Designing a minibinder against a Nonomuraea DUF2690 domain-containing protein

Target, the DUF2690 domain-containing protein from Nonomuraea: MSVRDIATGLVVAALLSGPHPAMAAAVEAPPCTGAGCFNKDPLTTGCDKDARPIAEVWFRDRLLQGYYSPSCKAKWATVIGAPLDRRIYVRTNNGSPLFENMVHHVAWTKMVDGTRPAEACFENTSVCARPTVGQALF

Starting binder: MTVKEIIKLIIEASDEFVDFLDNFEEEKENGKKDKLSEEEKEMIKQIKMPVYYFIIFLMKLLQ

This is the structural model for those sequences.
Amino acid sequence: MSVRDIATGLVVAALLSGPHPAMAAAVEAPPCTGAGCFNKDPLTTGCDKDARPIAEVWFRDRLLQGYYSPSCKAKWATVIGAPLDRRIYVRTNNGSPLFENMVHHVAWTKMVDGTRPAEACFENTSVCARPTVGQALF
Amino acid sequence: MTVKEIIKLIIEASDEFVDFLDNFEEEKENGKKDKLSEEEKEMIKQIKMPVYYFIIFLMKLLQ
């Protein structure tokens, strides 16, 4: 291996590591974004990796949370607690709901377009996750 | 047996453990004596919550 080969590698690395403009988000494209995430699983896509809960509600000792992934711009519902004979769902304000059964102590829905307001609820109730402190709308 | 199969067994066992706690609470709530105090209910919740997140962690490992 010559000195020139080493120097060439450093130059390429320096270009990739150079100053980051505000648009230095060219690292990795998300697996989907917004509406393109509809009905896709947050775990298999990897959208869950940067996700955070931004809404929540307790119902009969179950915690339902609305999650948001900034990289995917996607939203979904997660519930923990004892199973209920009832579904949870997530939907955008005019969109089709995506349901999930509460068969085990942990369940989550597929994703919806997170660029739009959404709701995460227990089916056939008025109980929906509410934005946590410091969050706008879910 | 694979590592992924072991993880699935641990998830299943963890879910069954929490199910045991759920049934214990239900039996106490339905009984006429020795109902759980609010402190005891809180202690059980403090046991269950980490187990839920452990299950989530293990499910993420399977991906």

All structures and outcomes here are predicted by computation, not measured in a laboratory.

1. How does the binder mutation P50A compare with the starting design? It ranks worse, so the start remains the working design. Pro50, in the binder's second helix, has no stable contact with the target, yet the alanine variant cannot be placed on the target reliably. The contacts do not explain why.

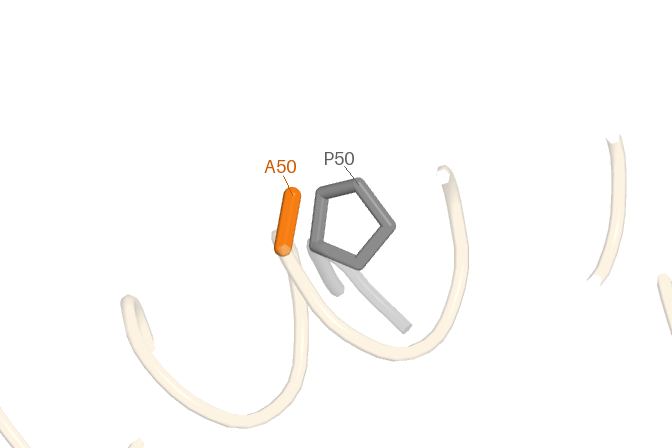
P50A, with no target residue near enough to draw; close-ups show old side chains in gray, new ones in orange and target residues in blue. In every panel, a dashed line is a polar contact in that particular model; the text counts only contacts that most of the models share.

2. What does V18L do in the first helix? The variant ranks better and becomes the working design. Both valine and leucine rest against the target's His105, while binder Asp15 gains a hydrogen bond to target His104. The longer side chain may settle the helix more favorably beside these histidines.

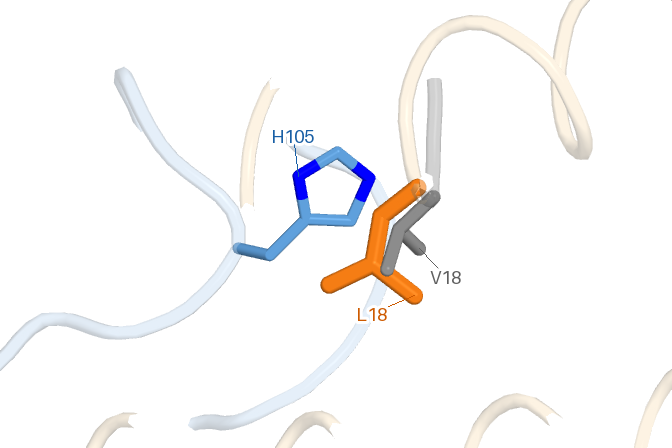
V18L beside the target's His105.

3. How does K60R fare near the end of the second helix? It ranks better and is kept. In the working design, Lys60 only grazes target Leu43 and Asp48, whereas Arg60 forms a salt bridge with Asp48. Arginine's longer reach and broad charged group probably meet the carboxylate more readily.

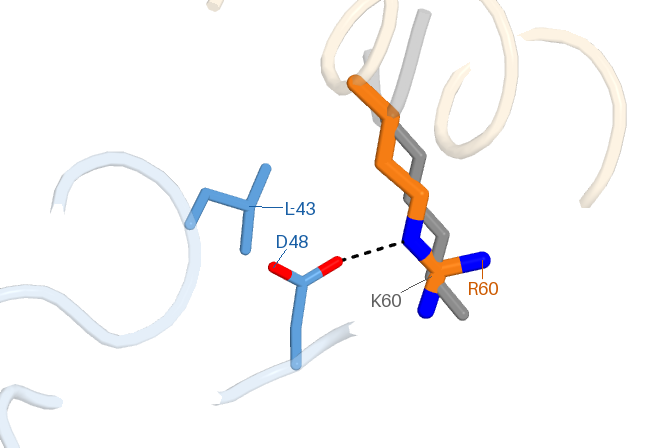
K60R with the target's Leu43 and Asp48.

4. What happens with R60L at the same position? The variant ranks far worse, and Arg60 stays. Leucine lies against target Leu43 but cannot pair with Asp48. The binder shifts, making other contacts while its Asp22 leaves target His105 and its Lys45 leaves target Trp58. The salt bridge likely helps hold the binder's orientation.

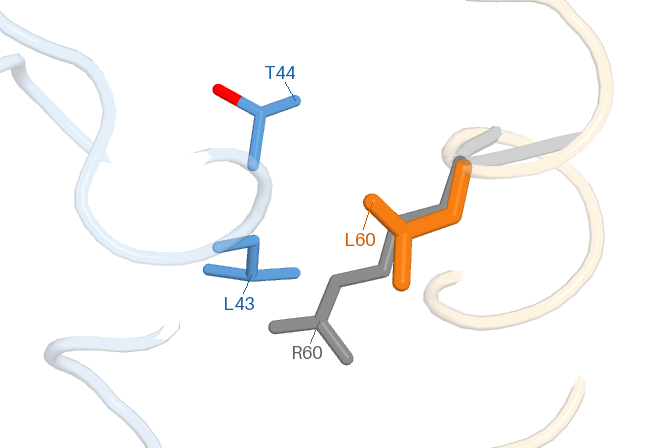
R60L near target Leu43 and Thr44, with the old binder overlaid on the new pose.

5. Where does M49R, in the second helix, rank? Far worse, so it is dropped. Met49 sits against target Ile80, while arginine finds no lasting partner. The binder moves, separating its Tyr53 from target Ile80 and its Lys45 from target Trp58. A charge seems poorly suited to this nonpolar patch.

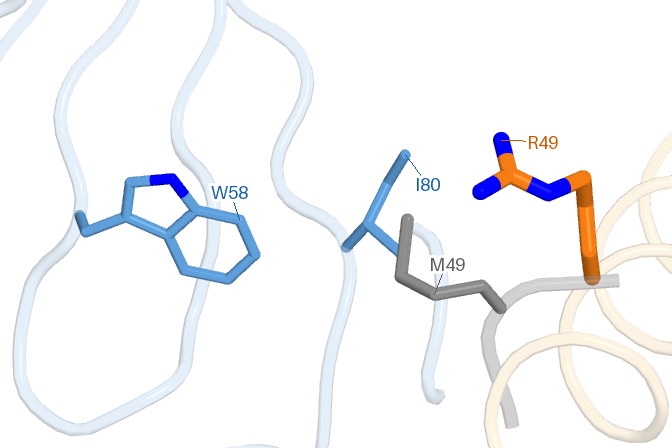
M49R with the target's Trp58 and Ile80.

6. What is the effect of Y53A, one turn along the helix? It ranks worse, and Tyr53 is retained. The tyrosine leans on target Ile80; alanine merely brushes target Ala14 in an altered pose. A methyl group is probably too short to replace the ring.

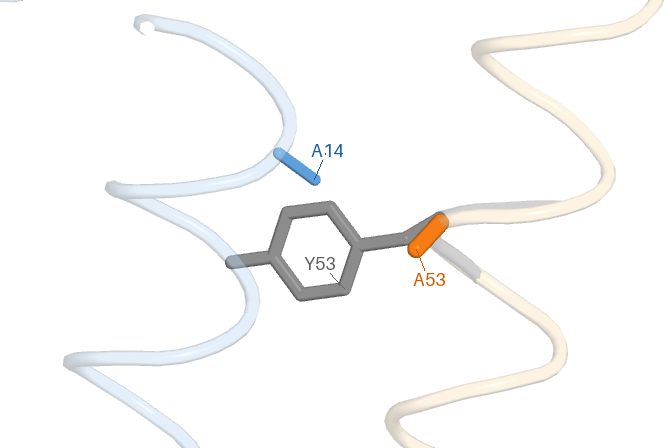
Y53A near target Ala14, with the old binder overlaid on the new pose.

7. How does I56L compare with the working design? Leucine ranks worse and is not adopted. Both side chains reach from the second helix to target Val106, so the contacts leave the difference unexplained. Isoleucine's branching may fit this surface more closely.

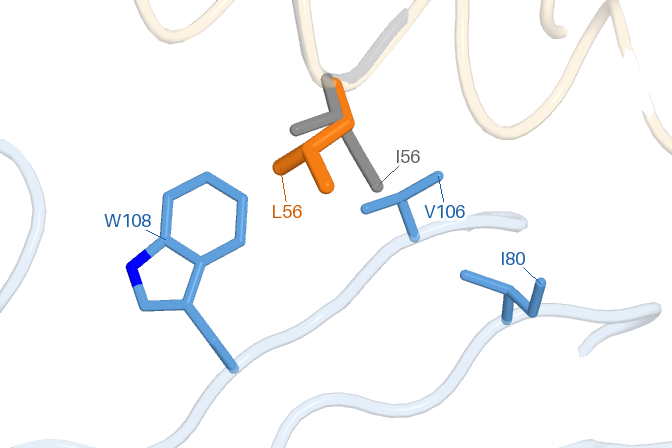
I56L among the target's Ile80, Val106 and Trp108.

8. What follows from D15A in the first helix? This variant ranks far worse and is discarded. Asp15 hydrogen-bonds to target His104 and His105, and to the backbone of His105. Alanine's side chain can make none of these bonds, and no dependable binding arrangement is predicted, suggesting that Asp15 anchors the binder to this loop.

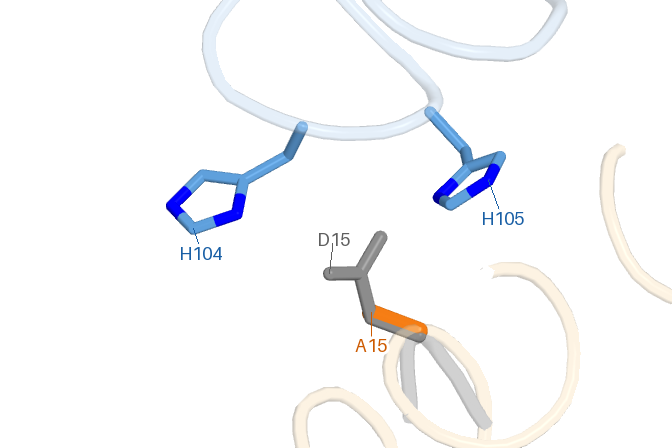
D15A beside target His104 and His105, with the variant overlaid on the earlier pose.

9. How do G31N, in the binder's loop, and Q46K, in its second helix, fare together? The pair ranks better, and both are carried forward. Neither position holds a consistent target contact before or after, although binder Asp22 now meets target Ala82. The benefit may be indirect and cannot be assigned to either mutation.

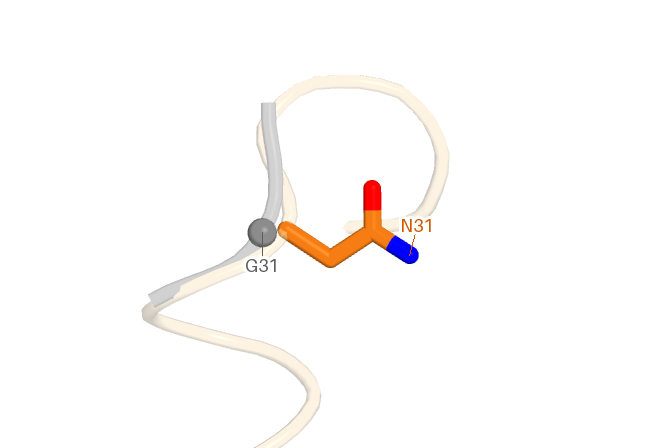
G31N, with no target residue close enough to show.

10. What does R60H do to the ranking? It leaves it about the same, and the working design keeps Arg60. Histidine replaces the salt bridge to target Asp48 with a hydrogen bond. Taken with lysine and leucine, this suggests that a well-placed polar bond matters more here than charge alone.

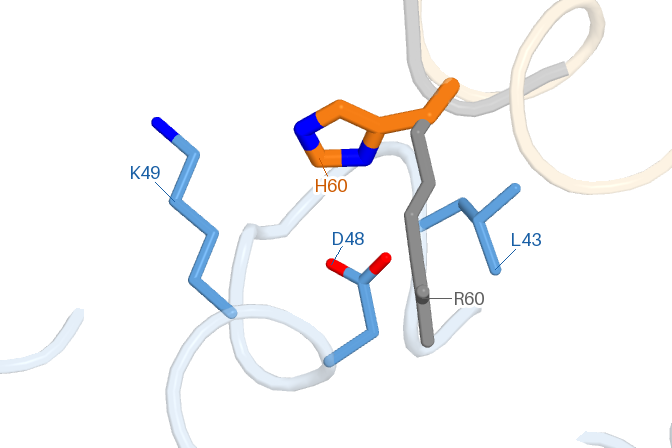
R60H with the target's Leu43, Asp48 and Lys49.

11. What happens when D15Y and D22Y are combined in the first helix? The variant ranks far worse, so both aspartates stay. Tyr15 still touches target His104 and His105, and Tyr22 touches target Ala82, but both positions lose their hydrogen bonds. New links from binder Asp19 to target His105 and binder Lys48 to target Asp61 apparently do not compensate. Neither tyrosine's effect is isolated.

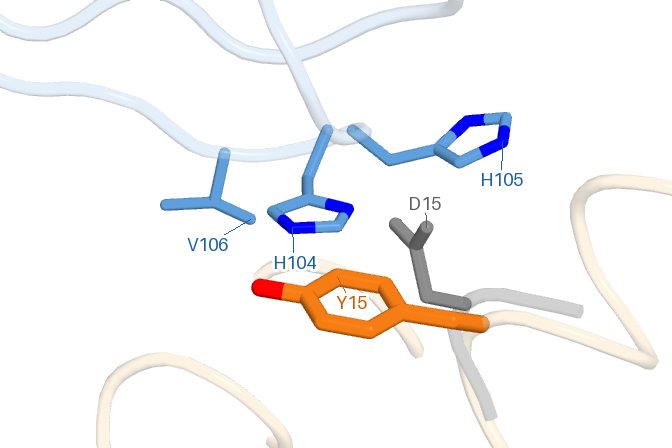
D15Y with the target's His104, His105 and Val106.

12. How does a variant with D19Y and Y52L, one in each helix, rank? It ranks far worse and is set aside. Asp19 has only a glancing contact with target His105, while Tyr52 spans target Ile80, Gly81 and His105. After mutation, the binder's placement is uncertain. Losing the broad Tyr52 ring is a plausible cause, but added bulk at position 19 could also contribute.

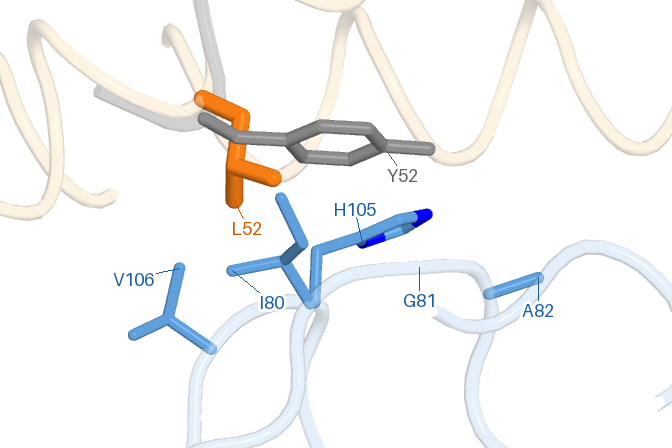
Y52L near target Ile80, Gly81, Ala82, His105 and Val106, with the variant overlaid on the earlier pose.

13. What comes of M49W? It ranks better and joins the working design. Where methionine meets only target Ile80, tryptophan also reaches target Val3, Trp58 and Leu63, although binder Ile55 loses touch with target Val106. The large ring appears to fill this hydrophobic patch more fully, which also fits arginine's poor showing.

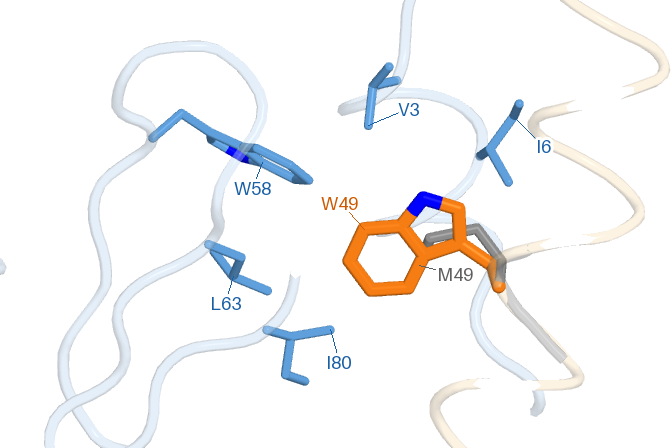
M49W among target Val3, Ile6, Trp58, Leu63 and Ile80, with the old binder overlaid on the new pose.

14. How do D15H and I56W perform together? They rank far worse, and neither is kept. His15 hydrogen-bonds to target His105 but loses the bonds to that residue's backbone and to His104. Trp56 keeps target Val106, trading Ile80 for Leu43, Thr78 and Trp108, and the binder repositions. A weakened anchor, excess bulk or both could be responsible.

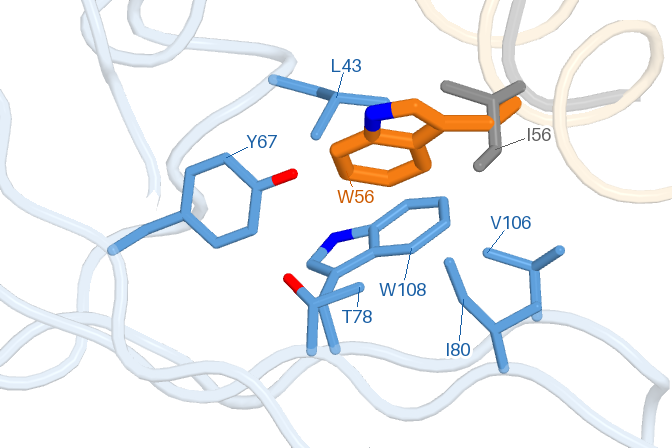
I56W among the target's Leu43, Tyr67, Thr78, Ile80, Val106 and Trp108.

15. Where does the combination of D19V and Y53V rank? Far worse, leaving the working design unchanged. Asp19 skims target Pro83 and His105, and Val19 skims only His105. Val53 gives up tyrosine's now faint contact with target Ile80, and binder Asp22 stops resting on target His105. These small changes do not fully explain the drop or show which mutation causes it.

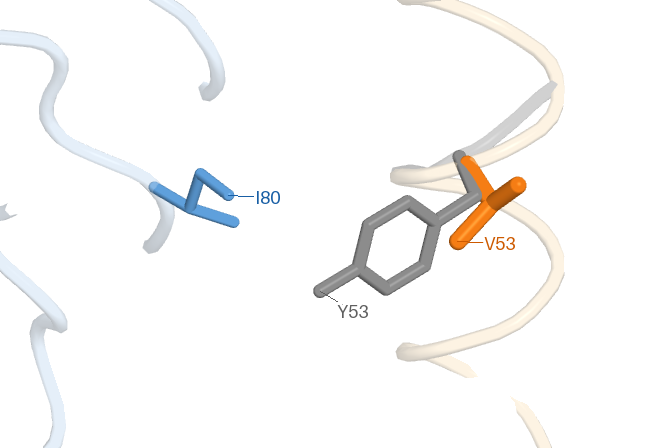
Y53V beside the target's Ile80.

16. What is the result of E42L with I56Y, both in the second helix? The variant ranks worse and is not kept. Leu42 loses glutamate's light contact with target Met1 and Ser2. Tyr56 leaves target Ile80, keeps Val106, adds Leu43 and Trp108, and hydrogen-bonds to Asp48. Binder Ile55 also regains target Val106, and binder Gln63 bonds to the backbone of target Thr44. Added contacts need not mean a better fit, though either mutation could account for the decline.

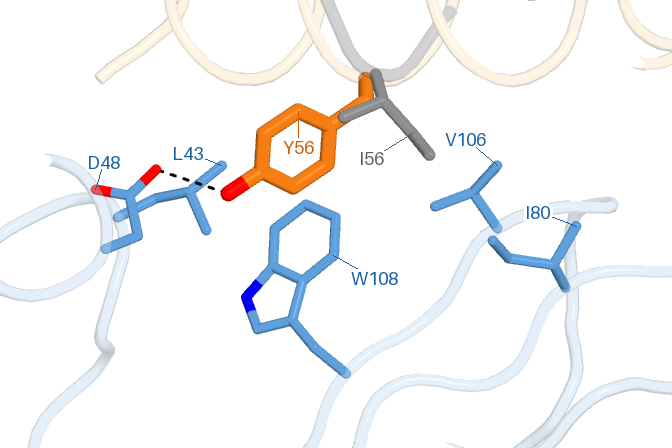
I56Y among the target's Leu43, Asp48, Ile80, Val106 and Trp108.

The best design carries V18L, G31N, Q46K, M49W and K60R. It ranks far better than the start, and its interface is predicted with confidence.

Final binder: MTVKEIIKLIIEASDEFLDFLDNFEEEKENNKKDKLSEEEKEMIKKIKWPVYYFIIFLMRLLQ

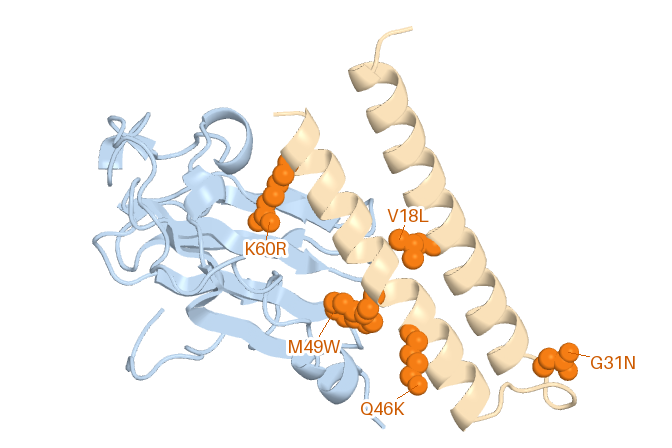
The final complex, with the target pale blue, the binder pale orange and side chains that differ from the start as orange spheres.

Against this target, the predictions favor hydrophobic packing flanked by polar anchors. On the binder's first helix, Asp15 hydrogen-bonds to the target's His104 and His105, while Leu18 and Asp22 add packing and a hydrogen bond at His105. Binder position 60 is best given a polar partner for target Asp48, with arginine and histidine ranking alike.

On the second helix, the predictions favor a large aromatic Trp49 against target Val3, Trp58, Leu63 and Ile80, and a compact, branched Ile56 against target Ile80 and Val106. They support keeping binder Tyr53 and, less directly, Tyr52. Binder Met59 meets target Trp108 and binder Gln63 meets target Leu43 and Thr44, but neither is varied.

The changes to avoid in the binder, by these predictions, are replacing Asp15 or Ile56, putting arginine at 49 or a nonpolar residue at 60, shrinking Tyr53, and exchanging Pro50 for alanine, even though that proline has no stable target contact.